# Shaping a nanobody against a glyoxalase superfamily protein

The target is a Glyoxalase/Bleomycin resistance/Dioxygenase superfamily protein from Actinomycetes.

Target sequence: MGLYHLAWEVDTLTDLASMREKLIEAGALTGASNHGSTKALYARDPDGIEFEVCWLVPDDRVEEELVPGMPPTRPLDIDGEIERYGPETPSGPRTDPAVWERIFARRS

Starting nanobody, numbered sequentially along the chain: QLQLVESGGGLVQAGGSMRLSCAASGTISIFFMGWHRQAPGKQRELVAKIMFDGAVYDDSVKGRFTISRDNTKNTVYLQMNSLKVEDTAVYYCAATSLTKTMKRYWGQGTQVTVSS

The predicted pose of the binder on its target:
């Protein structure tokens, strides 16, 4: 599988928070992680297929997440991310291929 | 209430190709879309599923089947190549809503018969 696994990108962090609640209600949520440039929820659908719901830090702020020595995966605090980036800030875009390369390298 | 209608099934010779379509009554961009099949005497099984960023396939169809979708037409496709007699089944389109607690919607099914 190339640059993606099964994932759904939401528009805003408010949408990510709402999706987290709906996945909990459905008994589908299996995890949540802060990958720095990507804020992710993990879940399993009724067929047992795992998938991700994510919000991507915009290109013009993504370097704020590239802190030397910082663990690549941390617990996700959506309220903290909303405070930092804003509740309605659009996910992405990813217009620089090098940013995409860094995102996928850090997730593997 | 999302409604799903399959079409494109029928009789096809082994080694042949067939394309199934699933027309949805509403926007499918927020749904996980999939194809399942049920052969005589067997349980319904997942064939392929498409999510926003990718697709998964049952091992028995990998390399032969391709799922795709056109969100502007609210339609999902299953391209089936190199068909085998064991692909004979009723094929069902399925939609799963993330925004409605993983509710599932099913089509009525379309028969695919592969003759040797």
């Amino acid at each position: 599988m190339g640059l993606y696994h099964l994932a759904w990108e939401v528009d805003t962090l408010t949408d990510l928070a709402s999706m987290r609640e709906k996945l909990i209600e459905a008994g589908a949520l299996t995890g949540a992680s802060n990958h720095g440039s990507t804020k992710a929820l993990y879940a399993r659908d009724p067929d047992g297929i795992e998938f991700e719901v994510c919000w991507l830090v915009p290109d013009d702020r993504v370097e704020e997440e590239l802190v030397p020595g910082m663990p690549p995966t941390r617990p996700l605090d959506i309220d903290g991310e909303i405070e930092r980036y804003g509740p309605e800030t659009p996910s992405g875009p990813r217009t620089d291929p090098a940013v995409w390369e860094r995102i996928f390298a850090r997730r593997s | 209430q999302l409604q799903l209608v399959e079409s494109g099934g029928g009789l096809v010779q082994a080694g042949g190709s067939m394309r199934l379509s699933c027309a949805a009554s509403g926007t499918i961009s927020i749904f996980f879309m999939g194809w399942h099949r049920q052969a005589p005497g067997k349980q319904r099984e997942l064939v392929a599923k498409i999510m926003f960023d990718g697709a998964v396939y049952d091992d028995s169809v990998k390399g032969r089947f391709t799922i795709s979708r056109d969100n502007t037409k609210n339609t999902v496709y299953l391209q089936m190549n190199s068909l085998k007699v064991e692909d004979t089944a009723v094929y069902y389109c399925a939609a799963t809503s993330l925004t409605k607690t993983m509710k599932r919607y099913w089509g009525q099914g379309t028969q695919v018969t592969v003759s040797s």

All structures and effects described here come from computation, not from laboratory measurement.

## The acidic patch and the Leu6–Trp8 strand

The first variant carries K49R and R104V. In the starting template, binder Lys49 forms salt bridges with target Asp45 and Asp47, while binder Arg104 pairs with Asp47 and rests on target Pro46. Predicted affinity is lower. No reliable pose emerges, though removing a positive charge beside these aspartates is a plausible cost.

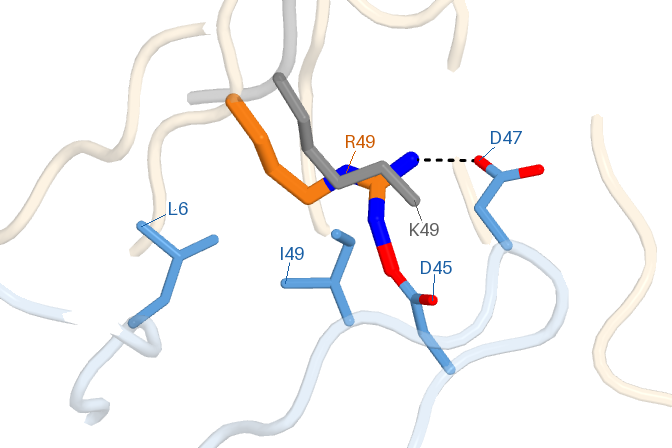
K49R near target Asp45 and Asp47, with the old side chain gray, the new one orange and target residues blue. Dashes in these pictures mark polar contacts in a single prediction; the description keeps to bonds found in a majority of the models.

Next come F32V and G54W. Binder Phe32 lies against target Asp45 and Phe51, and Gly54 grazes target Leu6. This pair also lowers predicted affinity. The pose is too uncertain to interpret, but tryptophan may be too bulky beside the strand.

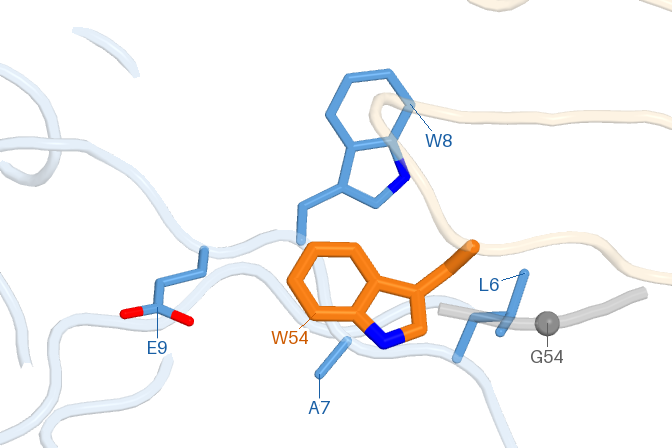
G54W beside target Leu6, Ala7 and Trp8.

F32I and G54S replace the same phenylalanine and glycine. Predicted affinity is much higher, and this variant becomes the template. Ile32 keeps the contact with target Phe51, while Ser54 meets target Leu6 and hydrogen-bonds to the Ala7 backbone. A small hydroxyl side chain probably suits the strand's edge, although the two contributions cannot be separated.

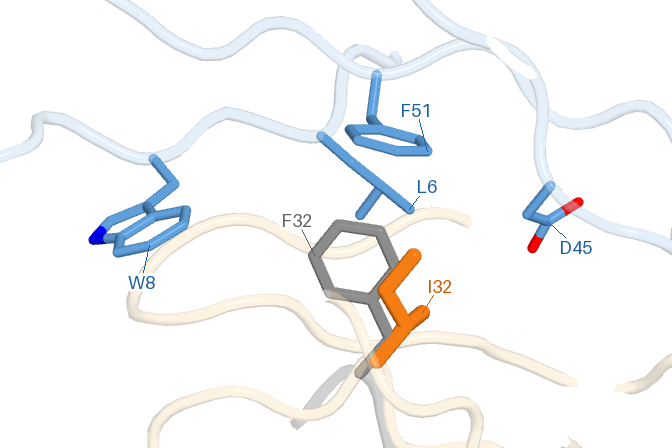
F32I among target Leu6, Trp8, Asp45 and Phe51.

K49Y and M102L alter the salt-bridging lysine and a CDR3 methionine that touches target Ala28, Asp45, Pro46 and Phe51. The result is much lower predicted affinity, without a dependable pose. Tyrosine cannot replace the charge, and branched leucine may fit less readily than flexible methionine.

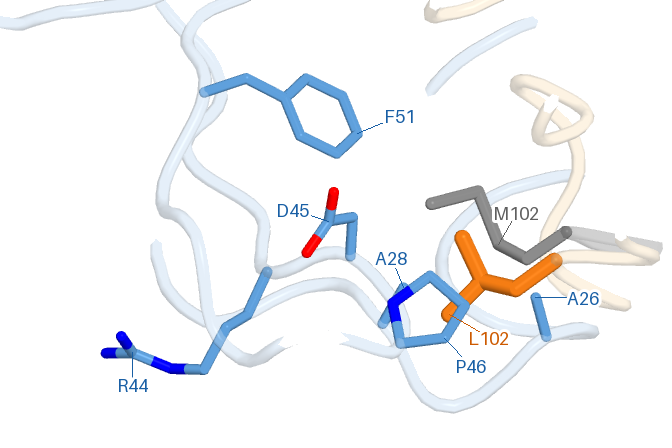
M102L, overlaid on the template's pose, near target Ala28, Asp45, Pro46 and Phe51.

F52H changes a ring lying on target Trp8, and S97V a residue with no stable target contact. Predicted affinity rises, so both enter the template. His52 stays on Trp8, and Val97 still lacks a steady partner. Binder Phe31 gains target Trp8 and Phe51 as binder Leu98 loses them, so the benefit may come from the loops resettling.

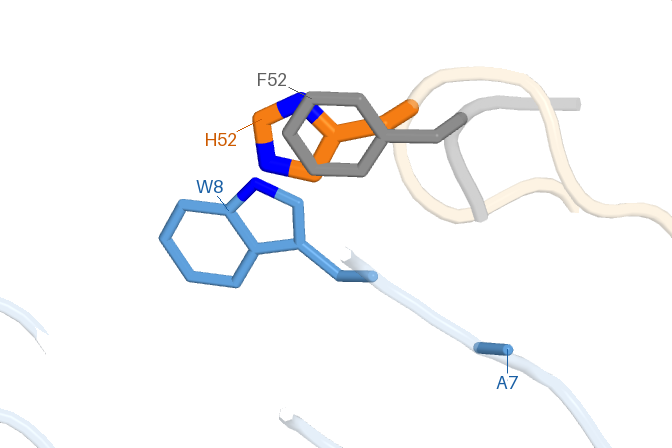
F52H beside target Ala7 and Trp8.

## The hydrophobic surface and its rim

M51F comes with K100G. Binder Met51 sits among target Leu6, Ala7, Trp8 and Phe51, and Lys100 leans on target Glu25. Predicted affinity falls sharply. The new phenylalanine misses Ala7, and Gly100 trades Glu25 for a backbone hydrogen bond to target Ala26. Binder Phe31 and Leu98 also lose hydrophobic contacts, a likely cost that either substitution could cause.

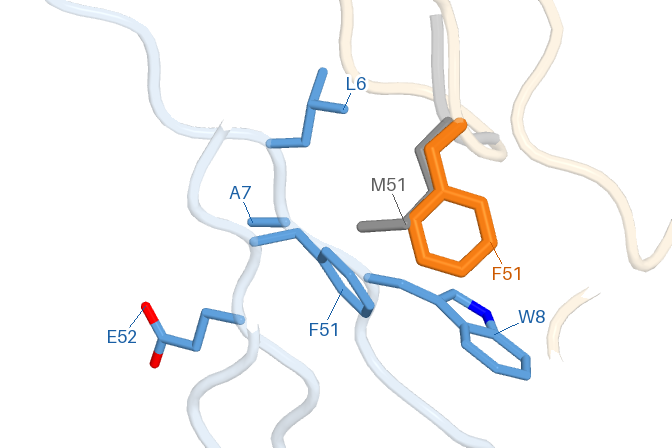
M51F among target Leu6, Ala7, Trp8 and Phe51.

H52I and V56S replace the histidine on target Trp8 and a valine spanning target Tyr4, His5 and Leu6. Much lower predicted affinity follows. Ile52 retains Trp8, but Ser56 reaches only Leu6, suggesting that valine's nonpolar surface helps cover this stretch.

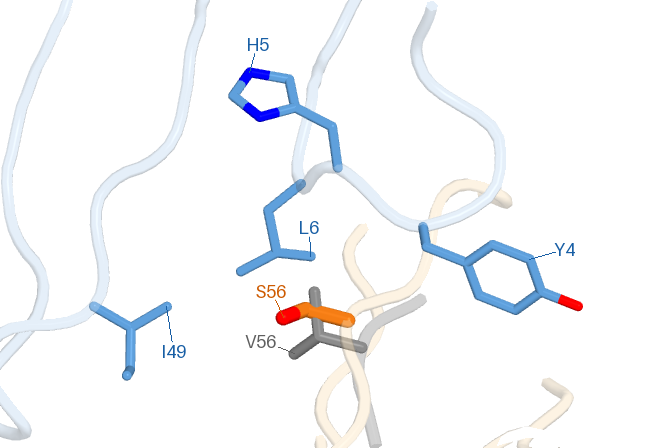
V56S near target Tyr4, His5 and Leu6.

M51W enlarges the central methionine, while Y57E replaces a tyrosine that just brushes target Tyr4. Predicted affinity is far lower. Trp51 reaches target Val53 but gives up Leu6 and Ala7, and Glu57 makes no lasting contact. Binder Phe31 again leaves target Trp8 and Phe51, perhaps displaced by the large ring.

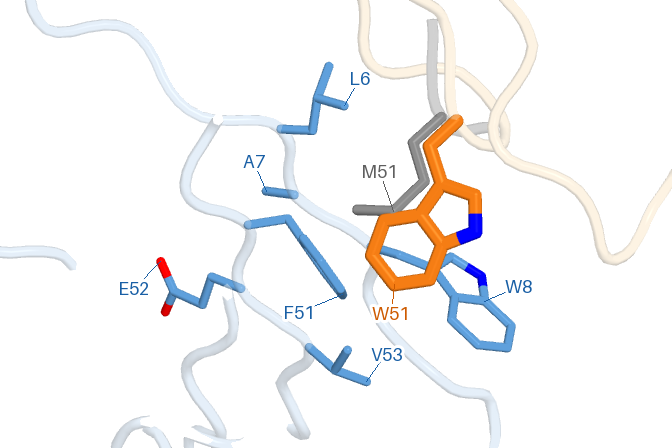
M51W among target Leu6, Trp8, Phe51 and Val53.

S54I and L98W change the serine bonded to target Ala7 and a leucine touching target Leu23. Predicted affinity drops steeply, and the binder cannot be placed reliably. Isoleucine has no hydroxyl for that bond, and tryptophan may crowd the target helix.

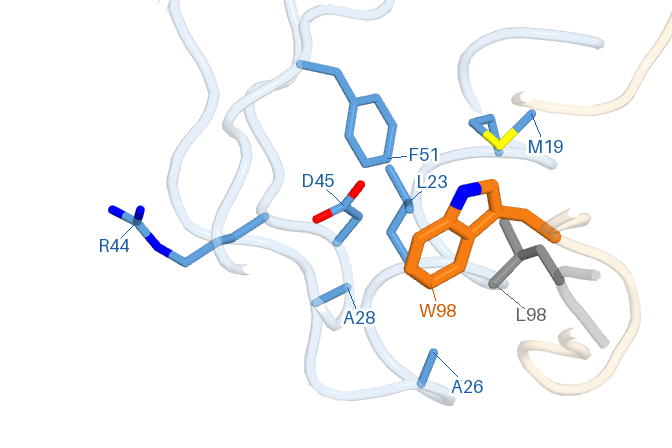
L98W near target Met19, Leu23, Ala26 and Phe51.

F31M and M51Y act on residues that share target Trp8 and Phe51, with binder Phe31 also reaching target Met19. Here too, predicted affinity is much lower. There is no trustworthy pose to explain it, but burying a tyrosine hydroxyl against this nonpolar surface could be costly.

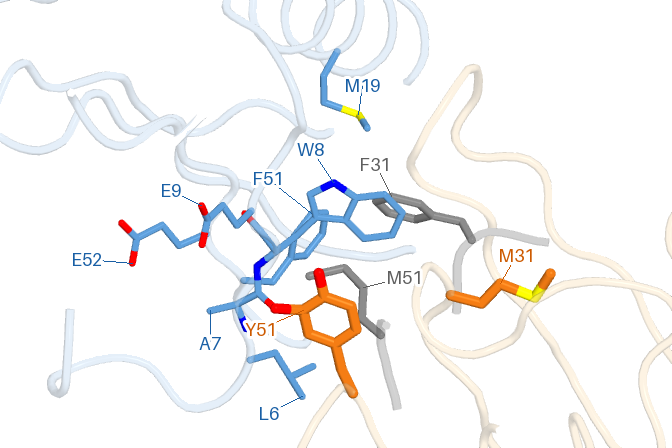
M51Y and F31M around target Leu6, Trp8, Met19 and Phe51.

## The binder loops along the strand and aspartates

I32F and S54G restore two starting residues. In this template, Ile32 lightly touches target Leu6 and Asp45, and Ser54 bonds to target Ala7. The reversal gives far lower predicted affinity. Phe32 contacts target Leu6, Asp45 and Phe51, but the serine's hydrogen bond is gone and binder Lys49 loses packing against target Asp47 and Ile49. Extra contact at one position apparently does not offset losses nearby.

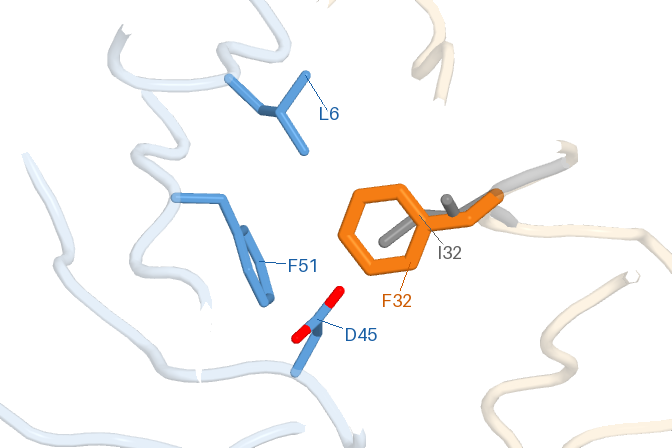
I32F beside target Leu6, Asp45 and Phe51.

F31G removes the ring lying on target Trp8, Met19 and Phe51, and Y57R replaces the tyrosine near target Tyr4. Predicted affinity declines. Neither new residue holds a steady contact, and the missing hydrophobic ring is the likelier cause.

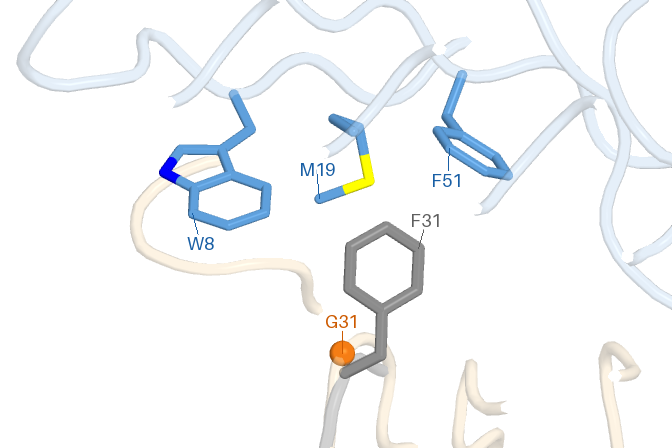
F31G near target Trp8, Met19 and Phe51.

K49R returns with T96E. Lys49 pairs with the target's aspartates, and Thr96 rests on target Pro46 between them. Predicted affinity is much lower, and the pose is unresolved. Glutamate may be repelled by this acidic patch. Arginine may also fit poorly despite keeping the charge, though it is never tested alone.

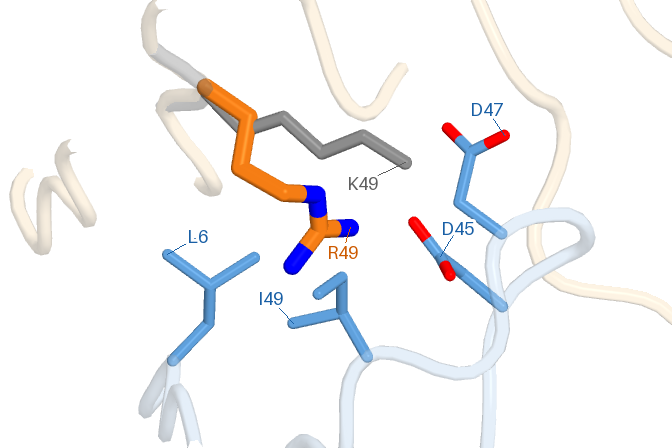
K49R, overlaid on the template's pose, near target Asp45 and Asp47.

I32F and H52F put phenylalanines in place of the isoleucine near target Leu6 and the histidine on target Trp8. The variant has lower predicted affinity. Phe32 adds target Phe51 and Phe52 keeps Trp8, yet binder Lys49 again loses packing on target Asp47 and Ile49. That recurring loss suggests a ring at position 32 disturbs the lysine.

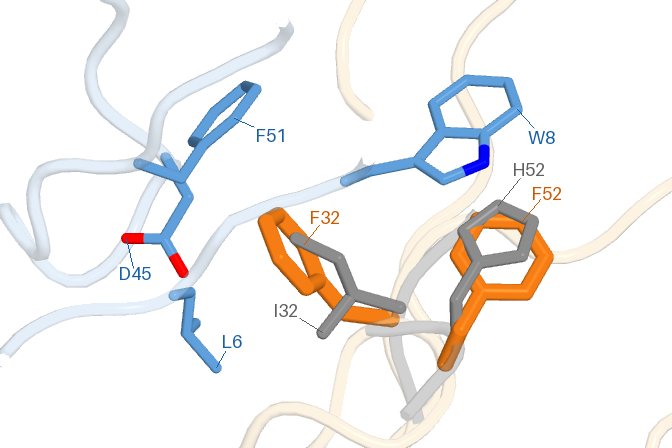
I32F and H52F near target Leu6, Trp8, Asp45 and Phe51.

S54L and T101L replace the serine on target Leu6 and Ala7 and a threonine skimming target Ala26. Predicted affinity goes down. Leu54 keeps the packing without the hydrogen bond, and Leu101 meets target Lys22 and Glu25. These helix contacts seem not to repay the lost bond and binder Phe31's departure from target Trp8 and Phe51.

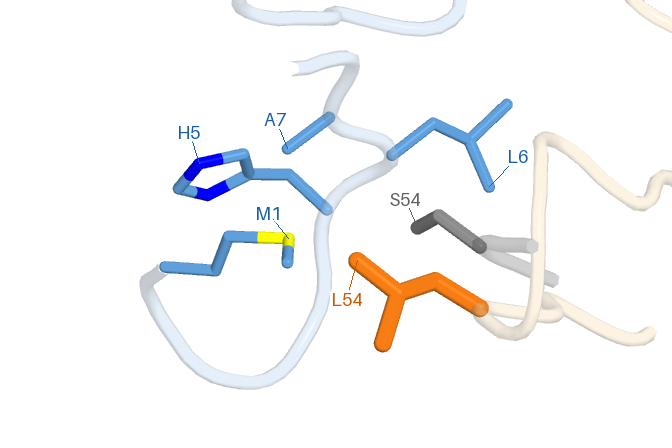
S54L beside target His5, Leu6 and Ala7.

H52F and S54G revert the residues facing target Trp8 and Ala7. Again, predicted affinity is lower. Phe52 stays on Trp8, while Gly54 only grazes target His5 and Leu6. Binder Asp53 picks up a backbone hydrogen bond to Ala7, apparently too little to replace the serine and the packing that binder Phe31 and Leu98 lose.

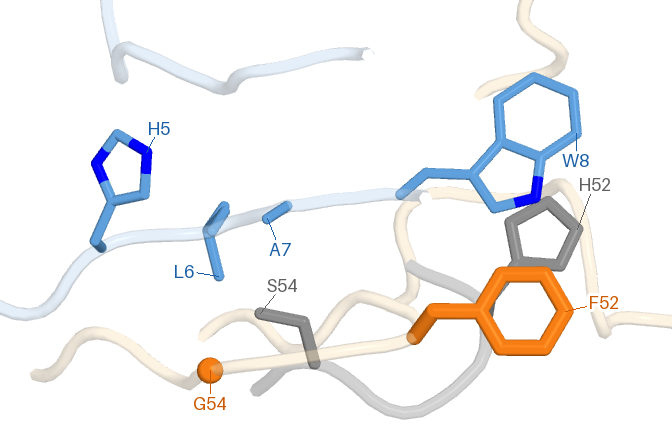
S54G and H52F along target His5, Leu6, Ala7 and Trp8.

## Around target Phe51 and the neighbouring helix

I28D accompanies M51F. Ile28 has no stable target contact, whereas Met51 touches target Leu6, Ala7, Trp8 and Phe51. Predicted affinity is higher, making this the new template. Binder Phe51 keeps all those partners and adds target Val53, which suggests better filling of the site, while Asp28 stays clear of the target. M51F fared very differently alongside K100G, so the accompanying substitution matters, and neither variant isolates the ring's effect.

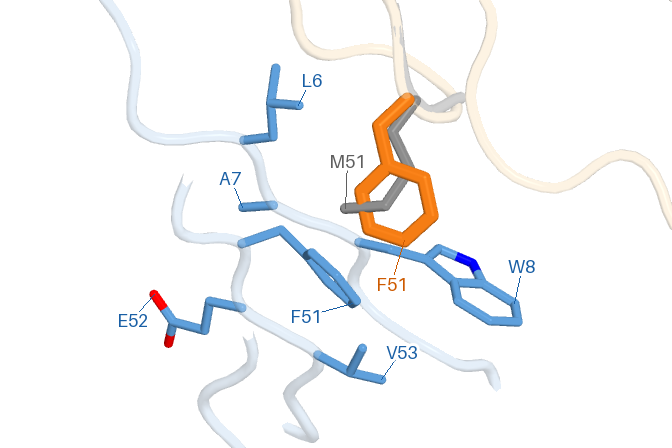
M51F among target Leu6, Ala7, Trp8, Phe51 and Val53.

F31G and K100V change the ring now on target Met19 and Phe51 and the lysine on target Glu25. Together they lower predicted affinity. Val100 touches target Lys22 and Glu25 and forms a backbone hydrogen bond with Ala26, but Gly31 has no steady partner. Losing the ring probably outweighs the gains on the helix.

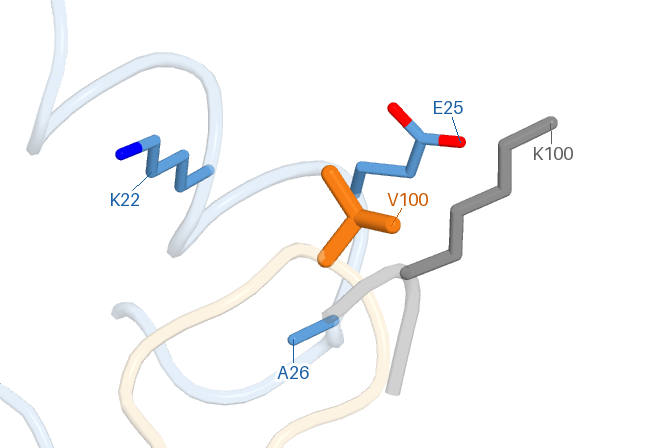
K100V beside target Lys22, Glu25 and Ala26.

F31K and F51P replace both binder rings that lie against target Phe51. Predicted affinity is far lower, with no credible pose. Lysine would bring charge to a nonpolar surface, and proline could distort the CDR2 backbone while filling less space.

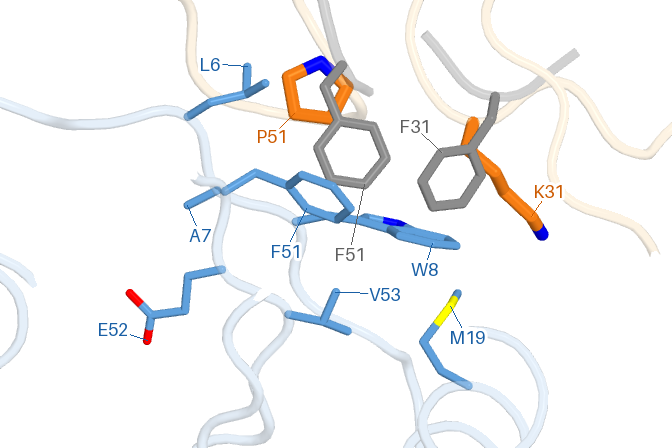
F51P and F31K around target Leu6, Trp8, Met19, Phe51 and Val53.

## The whole interface

The best design carries I28D, F32I, M51F, F52H, G54S and S97V, and its predicted affinity is much higher than the starting nanobody's.

Final sequence: QLQLVESGGGLVQAGGSMRLSCAASGTDSIFIMGWHRQAPGKQRELVAKIFHDSAVYDDSVKGRFTISRDNTKNTVYLQMNSLKVEDTAVYYCAATVLTKTMKRYWGQGTQVTVSS

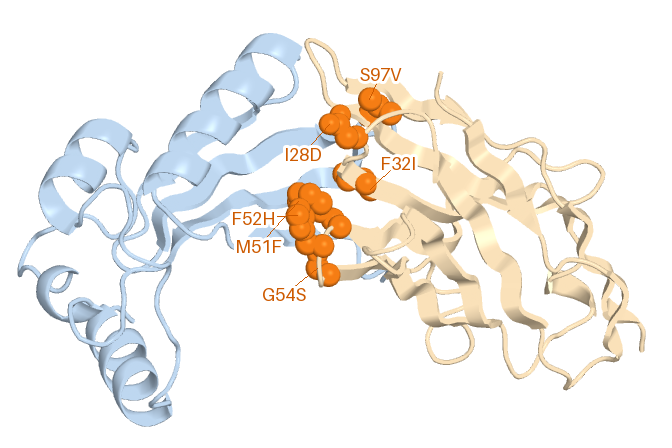
The final complex, with the target pale blue, the binder pale orange and side chains that differ from the start as orange spheres.

The predictions favor hydrophobic coverage of target Leu6, Trp8, Met19 and Phe51. In the confidently modelled final complex, binder Phe31, Ile32, Phe51 and Met102 supply it, with His52 also on target Trp8. Along the strand, they favor a small hydrogen-bonding side chain, binder Ser54, at the backbone of target Ala7, and a nonpolar one, Val56, over target Leu3 to Leu6. Target Asp45 and Asp47 are best met by positive charge, here binder Lys49 and Arg104. Direct contacts explain no role for binder Asp28 or Val97.

Because substitutions come in pairs, the cautions are inferences. On the binder, the predictions disfavor replacing Lys49, stripping the ring from position 31, or putting glycine or bulky residues at 54. They also argue against tryptophan, tyrosine or proline at 51, serine at 56, and an acidic residue at 96, next to the target's aspartates.